Shaping a nanobody against an SGNH hydrolase domain

The target is an SGNH hydrolase domain-containing protein from Enterobacter asburiae, possibly just one domain of it. The site spans a strand with exposed backbone, neighboring helices and several loops.

Target sequence: MIYSTKPLDTINRIKRVSPESKIIVIGPVPQWKQNLVAVMLKYWDEFHTYPPKYMDFELDKSMFAWDEALKSGLEPHGVKYISALNEMCNEQGCITRVGDGVKDLSAADWGHLTPASSAYLVDKIKGQLLN

Starting nanobody: QVQLVESGGGLVQAGGSLRLACIASGRTFSILIMAWFRQAPGKEREFVAAIEWIGDSTYYGESVKGRFTISRDNAKNTVYLQMNRLKPEDTAVYFCAALVLSKDLILIVDELLFWGQGTQVTVSS

Predicted complex (target, then binder):
């Protein structure tokens, strides 16, 4: 499960009020070469400062090629593809936190967003889910 | 409902080559993308390469581009990964993955993936 129960409730509500037959696929979330906590500690050890909110240090950039593969491979089959990477990343890297606490880190482990980050993502893409 | 079996892993010297194969069985008509991922100890699973099941488009992670080639034989329901100029950094368990749409209207990509058991590739220096 990538999302917490709170954002899943939002997605389920959207499904009920938008009965389109079109399949919607949400792409992979950002990933670092190790779990995010370990990477942030490594950053602190190396640079002696708080990791930036958007960070490319030890970012797994192969996920962008996978995201491209998913978009190209799915859209011709009538799928609406929503790139989580486009919503969570910029030129400085990908978002590491959506608040100031440990619970507000973008990821807890490989493939899992924190509850706060799941809510952030759903809020960013909800317009695409309704269209 | 899709089963994937990898083969071709093993021990190879740096600079050498290996060819991995992944045979798909079950409801293979529903596969849209075949992909390779790898995971080294202490690291997250990394995307390696993907190929569209019907089209000719291929995709590569930056660390393998130019050295690895993904290909397929749809008649045999098989995808291949030709790995050339192997480096110790390529040492990992390599997983085959198949992307299959389900009937749910809103899907997270992880929910669409079927995985093989993995095959070990070890590159000695």
């Amino acid at each position: 499960m990538i999302y917490s129960t709170k954002p899943l409730d939002t997605i389920n509500r959207i499904k009920r009020v938008s009965p389109e037959s079109k399949i919607i696929v949400i792409g992979p979330v950002p990933q670092w070469k190790q779990n995010l906590v370990a990477v942030m500690l490594k950053y602190w050890d190396e640079f002696h400062t708080y990791p930036p909110k958007y960070m490319d240090f030890e970012l797994d950039k192969s996920m962008f090629a996978w995201d491209e593969a998913l978009k190209s491979g799915l859209e011709p089959h009538g799928v609406k593809y929503i790139s989580a990477l486009n919503e969570m990343c910029n030129e400085q890297g990908c978002i590491t936190r959506v608040g100031d606490g440990v619970k507000d880190l973008s990821a807890a482990d490989w493939g899992h967003l924190t509850p706060a980050s799941s809510a952030y993502l759903v809020d960013k893409i909800k317009g695409q889910l309704l269209n | 409902q899709v089963q994937l079996v990898e083969s071709g892993g093993g021990l190879v010297q740096a600079g050498g080559s290996l060819r991995l194969a992944c045979i798909a069985s079950g409801r293979t008509f529903s596969i849209l993308i075949m992909a390779w991922f790898r995971q080294a100890p202490g690291k997250e699973r990394e995307f390696v390469a993907a190929i569209e099941w019907i089209g000719d488009s291929t995709y590569y992670g930056e660390s393998v581009k130019g050295r690895f080639t993904i290909s397929r034989d749809n008649a045999k329901n098989t995808v291949y990964l030709q790995m050339n100029r192997l480096k110790p950094e390529d040492t990992a368990v390599y997983f085959c993955a198949a992307l299959v749409l389900s009937k749910d209207l809103i899907l997270i990509v992880d929910e669409l993936l079927f995985w093989g058991q993995g095959t070990q590739v070890t590159v000695s220096s």

Numbering is sequential along each chain and follows no antibody scheme. The nanobody's CDR3 loop runs beside target Ile24 to Ile26, while its framework helps cover target Trp66. All structures and binding effects here are inferred by computation, not observed. Each trial alters the best design so far, called the parent.

Trial 1 puts glutamate in place of Ile106 and arginine in place of Asp110, both in CDR3. Predicted affinity falls sharply. In the parent, Ile106 rests against target Ile11, Lys15 and Ile24, while Asp110 only grazes target Gly111. The variant cannot be placed reliably, but a charge in that largely nonpolar patch is a plausible cost.

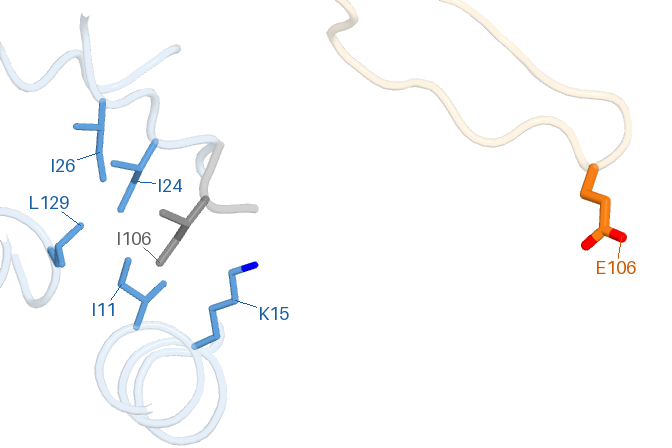
Glutamate (orange) in place of Ile106 (gray) on the parent's pose, with target Ile11, Lys15 and Ile24 (blue). Here and below, any dashes link polar atoms that lie close in one sampled model; the text counts only contacts that most of the models share.

Trial 2, with leucine in place of Ile108 and proline in place of Val109, is computed to be strongly unfavorable. Ile108 makes little contact, but Val109 shares a backbone hydrogen bond with target Ile26 and touches target Gly27, Pro28 and Leu70. Proline lacks an amide hydrogen and may disrupt this pairing, though no dependable structure shows it.

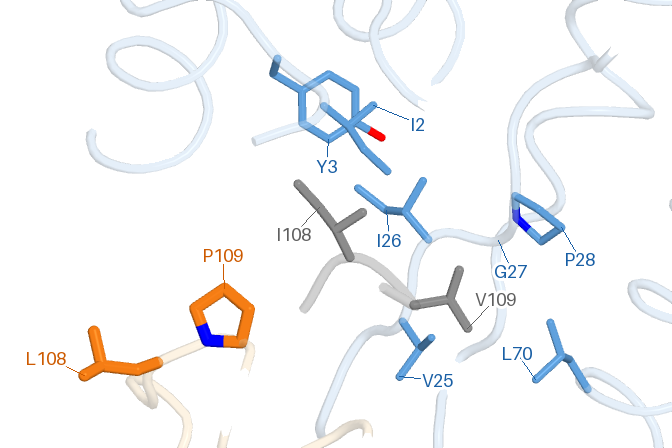
Leu108 and Pro109 on the parent's pose, with target Ile26, Pro28 and Leu70.

In trial 3, with aspartate in place of Leu32 and histidine in place of Ile106, predicted affinity falls steeply. Leu32, in CDR1, normally leans on target His77. Both changes make a hydrophobic contact residue polar, and either could explain why no clear binding mode emerges.

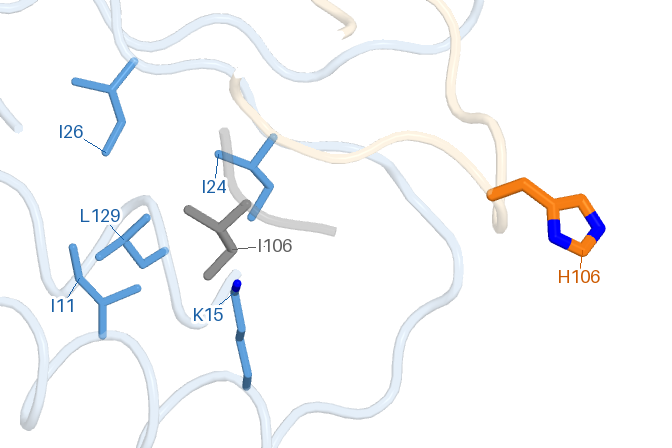
His106 on the parent's pose, near target Ile11, Lys15 and Ile24.

Trial 4 puts tryptophan in place of both Leu107 and Val109, which is computed to be very unfavorable. The parent's Leu107 pairs its backbone with target Ile24 and Ile26 and lies against target Val25. Two bulky rings may crowd the paired strands, although their placement is uncertain.

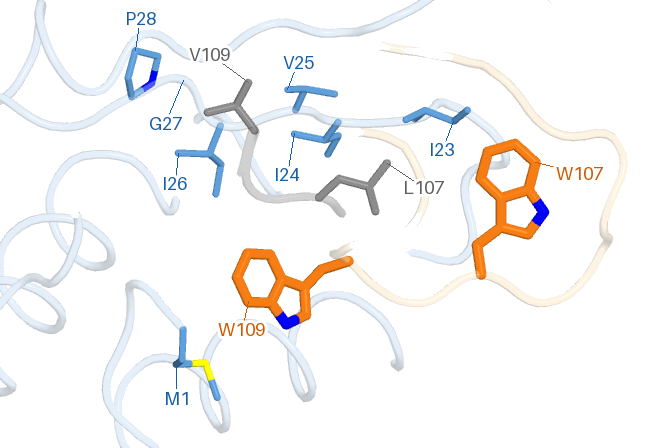
Trp107 and Trp109 on the parent's pose, along target Ile24 to Pro28.

Trial 5 brings tyrosine in place of Ala50 and methionine in place of Leu99. Predicted affinity falls a long way. Ala50 in CDR2 sits against target Trp66, and Leu99 in CDR3 against target Leu74. The new contacts are unresolved, but tyrosine may not fit where a methyl group did.

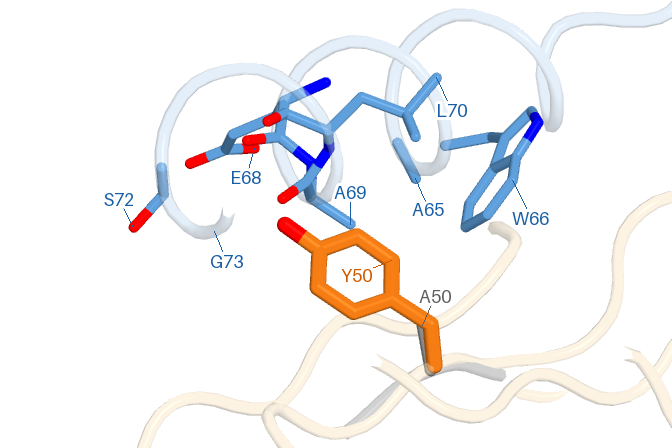
Tyr50 on the parent's pose, beside target Trp66, Ala69 and Leu70.

Trial 6 has tyrosine in place of Phe29 in CDR1 and glutamate in place of Ile54 in CDR2, and predicted affinity rises. Neither position touches the target consistently, before or after. Elsewhere, binder Ile106 gains target Ile14, and binder Tyr59 loses its packing against target Ser72. These shifts do not clearly explain the gain. Both changes pass into the new parent.

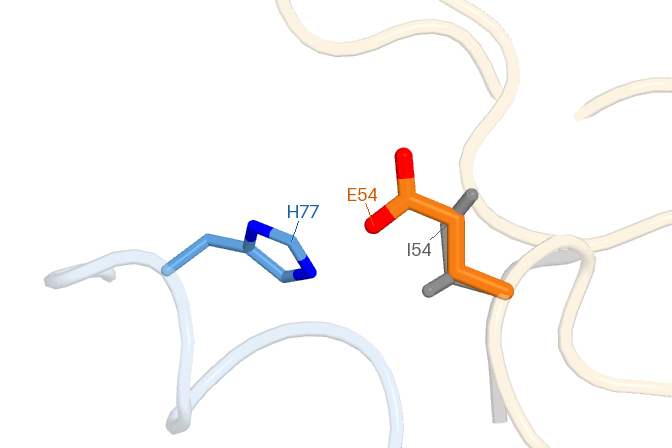
Glutamate in place of Ile54, with target His77.

Trial 7 combines tyrosine in place of Ala50 with methionine in place of Ile106, and is computed to be highly unfavorable. This parent's Ile106 nestles among target Ile11, Ile14, Lys15, Ile24 and Leu129. The variant has no reliable placement. Flexible methionine may fill that pocket poorly, but tyrosine crowding target Trp66 could be enough alone.

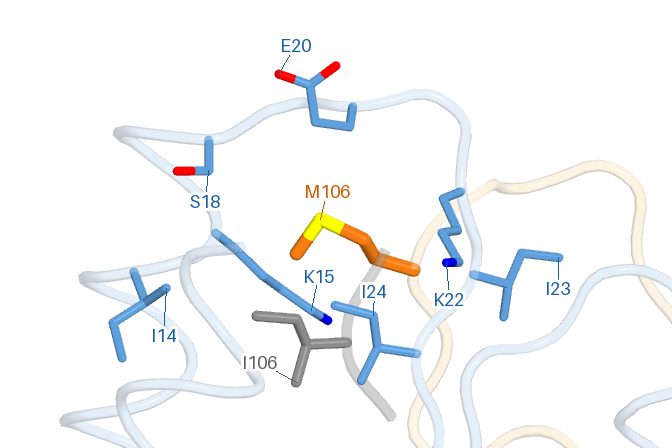
Met106 on the parent's pose, with target Ile14, Lys15 and Ile24.

With leucine in place of both Glu52 and Val109 in trial 8, predicted affinity falls sharply. Leucine cannot make the side-chain hydrogen bond from CDR2's Glu52 to target Ser72, and at 109 it is longer and less inclined to form a strand than valine. Without a trustworthy complex, either explanation remains possible.

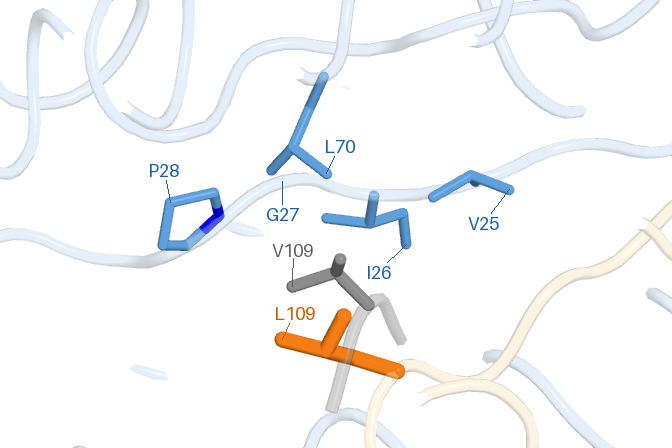
Leu109 on the parent's pose, with target Val25, Pro28 and Leu70.

Trial 9 puts glycine in place of Leu99 and tryptophan in place of Ile106. The pair is computed to be severely unfavorable. Glycine removes the side chain that meets target Leu70 and Leu74, while tryptophan may overfill the pocket by target Ile11. Where the variant sits is unclear.

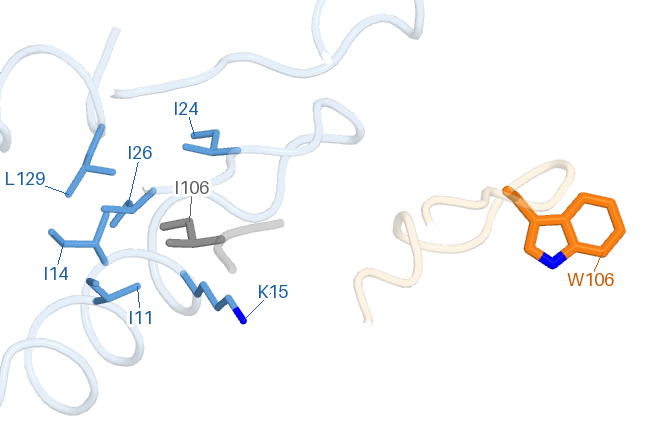
Trp106 on the parent's pose, among target Ile11, Ile14, Ile24 and Leu129.

Trial 10 uses phenylalanine in place of Leu107 and histidine in place of Val109, and predicted affinity falls far below the parent's. Both original side chains touch target Val25. Rings may fit badly here, especially a polar one near target Leu70, though the new geometry is unsettled.

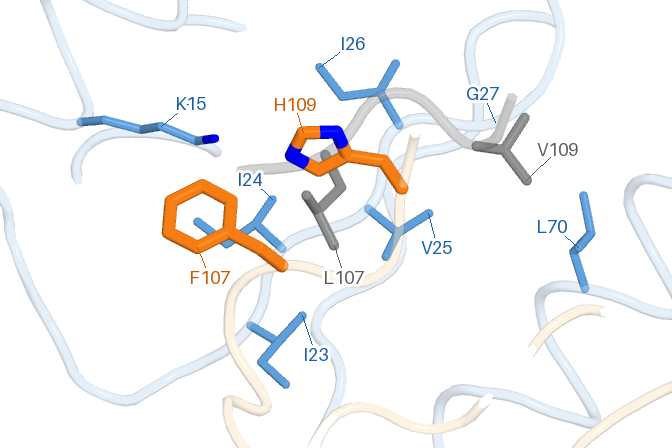
Phe107 and His109 on the parent's pose, with target Val25, Ile26 and Leu70.

In trial 11, glutamate in place of Asp104 and serine in place of Ile108 leave predicted affinity about level. Asp104 only brushes target Ile23, whereas the longer glutamate forms a salt bridge with target Arg16. Position 108 stays in light contact. An exposed salt bridge may add little, or the changes may offset each other. Neither is kept.

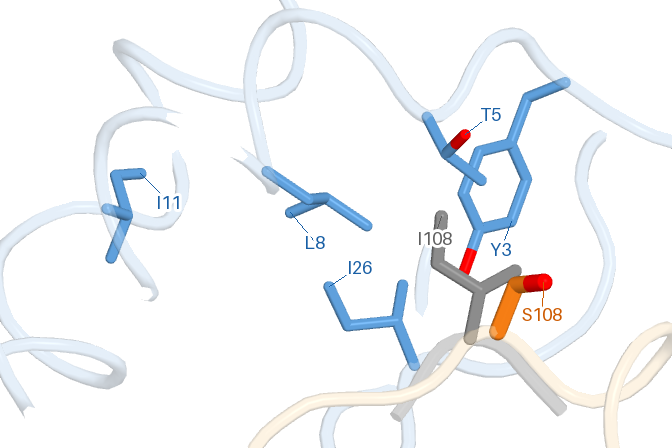
Serine in place of Ile108, near target Leu8, Ile11 and Ile26.

Trial 12, with valine in place of Leu107 and proline in place of Ile108, is computed to be roughly neutral. Valine preserves the backbone bonds and the contact with target Val25, and proline settles against target Tyr3 and Leu8. Strand residues alternate in direction, so the pairing probably does not need an amide hydrogen at 108. The parent stays.

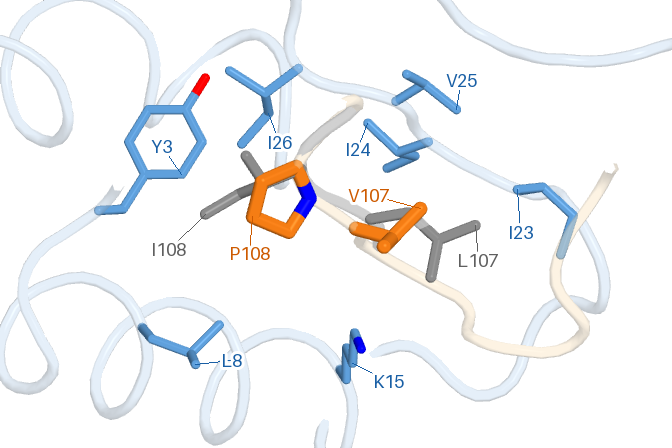
Val107 and Pro108, with target Tyr3, Leu8 and Val25.

Trial 13 introduces methionine in place of Ile108 and isoleucine in place of Val109. Predicted affinity falls. Methionine reaches target Pro7 and Ile26. Isoleucine keeps the backbone bond but loses target Val25, and binder Leu101 loses target Ile23. The altered side chains may nudge the loop out of its best fit.

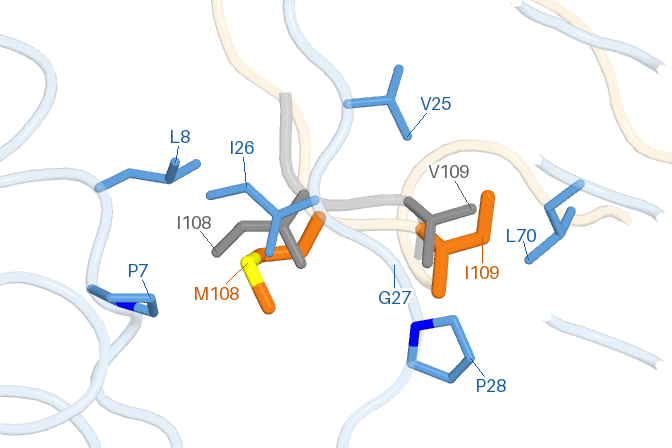
Met108 and Ile109, with target Pro7, Ile26 and Leu70.

Trial 14 puts aspartate in place of Lys103 and alanine in place of Leu107, and the pair is computed to be favorable. Position 103 gives up a marginal contact with target Ile23. Alanine loses target Val25 yet keeps the backbone pairing. Binder Leu105 gains target Arg16, and binder Ile106 gains packing and a backbone hydrogen bond with target Asn12, while other CDR3 contacts with target Ile14, Ile23 and Pro28 lapse. The loop may seat better, or aspartate may suit the positive target Lys15 and Arg16. Neither change is isolated, and both enter the parent.

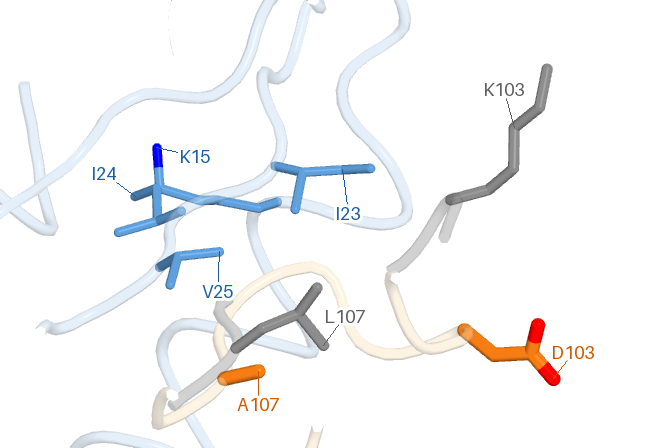
Asp103 and Ala107, with target Lys15, Ile23 and Val25.

In trial 15, with arginine in place of Ile106 and threonine in place of Val109, predicted affinity falls steeply. No credible complex emerges. Arginine would bring positive charge beside target Lys15, and threonine, though shaped like valine, would bring a hydroxyl near hydrophobic target Leu70.

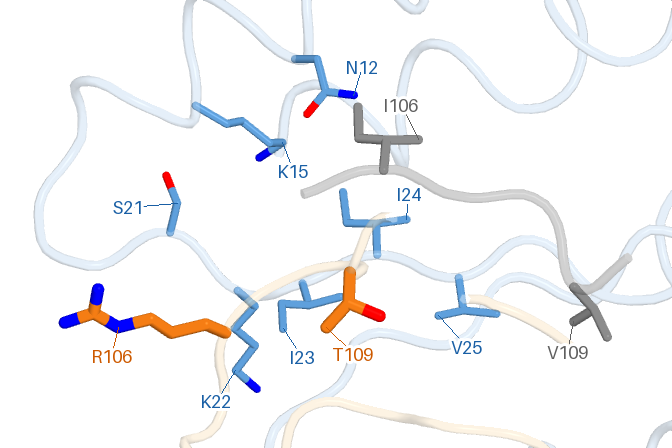
Arg106 and Thr109 on the parent's pose, with target Asn12, Lys15 and Val25.

Trial 16 has serine in place of Tyr59 and alanine in place of Ile106, and is computed to be strongly unfavorable. Tyr59 in CDR2 covers target Glu68, Ala69 and Ser72. The variant's contacts are uncertain, but shortening both side chains probably strips packing from separate parts of the site.

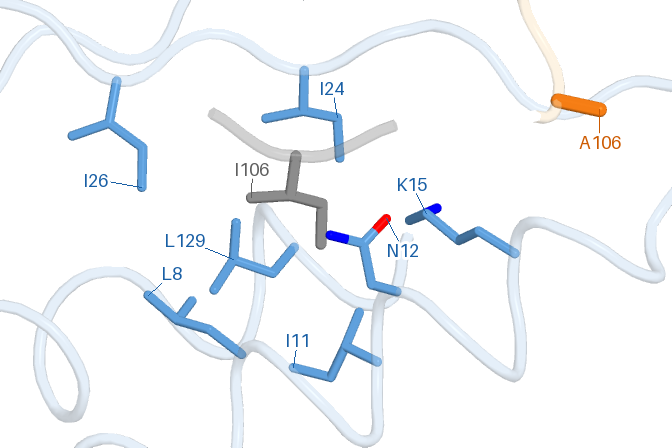
Ala106 on the parent's pose, with target Ile11, Lys15, Ile24 and Leu129.

The best design comes from trial 14. It carries Tyr29, Glu54, Asp103 and Ala107, and its predicted affinity exceeds that of the start.

Final sequence: QVQLVESGGGLVQAGGSLRLACIASGRTYSILIMAWFRQAPGKEREFVAAIEWEGDSTYYGESVKGRFTISRDNAKNTVYLQMNRLKPEDTAVYFCAALVLSDDLIAIVDELLFWGQGTQVTVSS

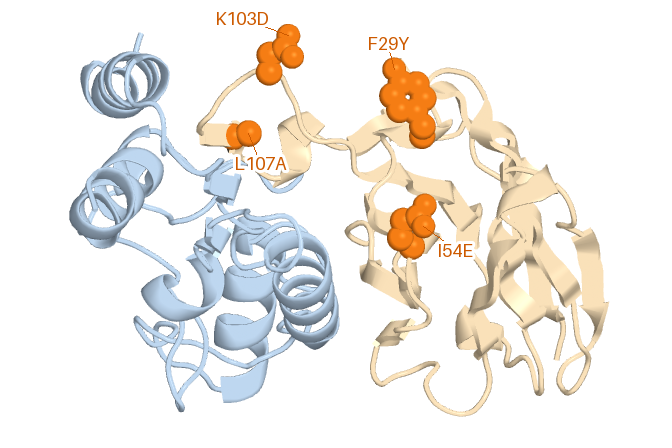
The final complex, with the target pale blue, the nanobody pale orange and the changed side chains as orange spheres.

For this target, the predictions favor a CDR3 that pairs its backbone with target Ile24 and Ile26 through binder positions 105, 107 and 109. They favor branched, nonpolar isoleucine at 106 and valine at 109: every replacement accompanies a loss, though always alongside a second change. Alanine suffices at 107, and 108 tolerates serine or proline in the combinations tried.

On the helix bearing target Trp66, the favored designs keep small Ala50, aromatic Tyr59 and hydrophobic Leu99. Binder Ile33, Phe37, Phe47 and Leu113 also pack there but are untested. The predictions argue against charge or large size changes at 106, against polar residues, added bulk or proline at 109, and against rings at 50 or 107. The computed gains come with changes that leave these anchors and the backbone pairing intact.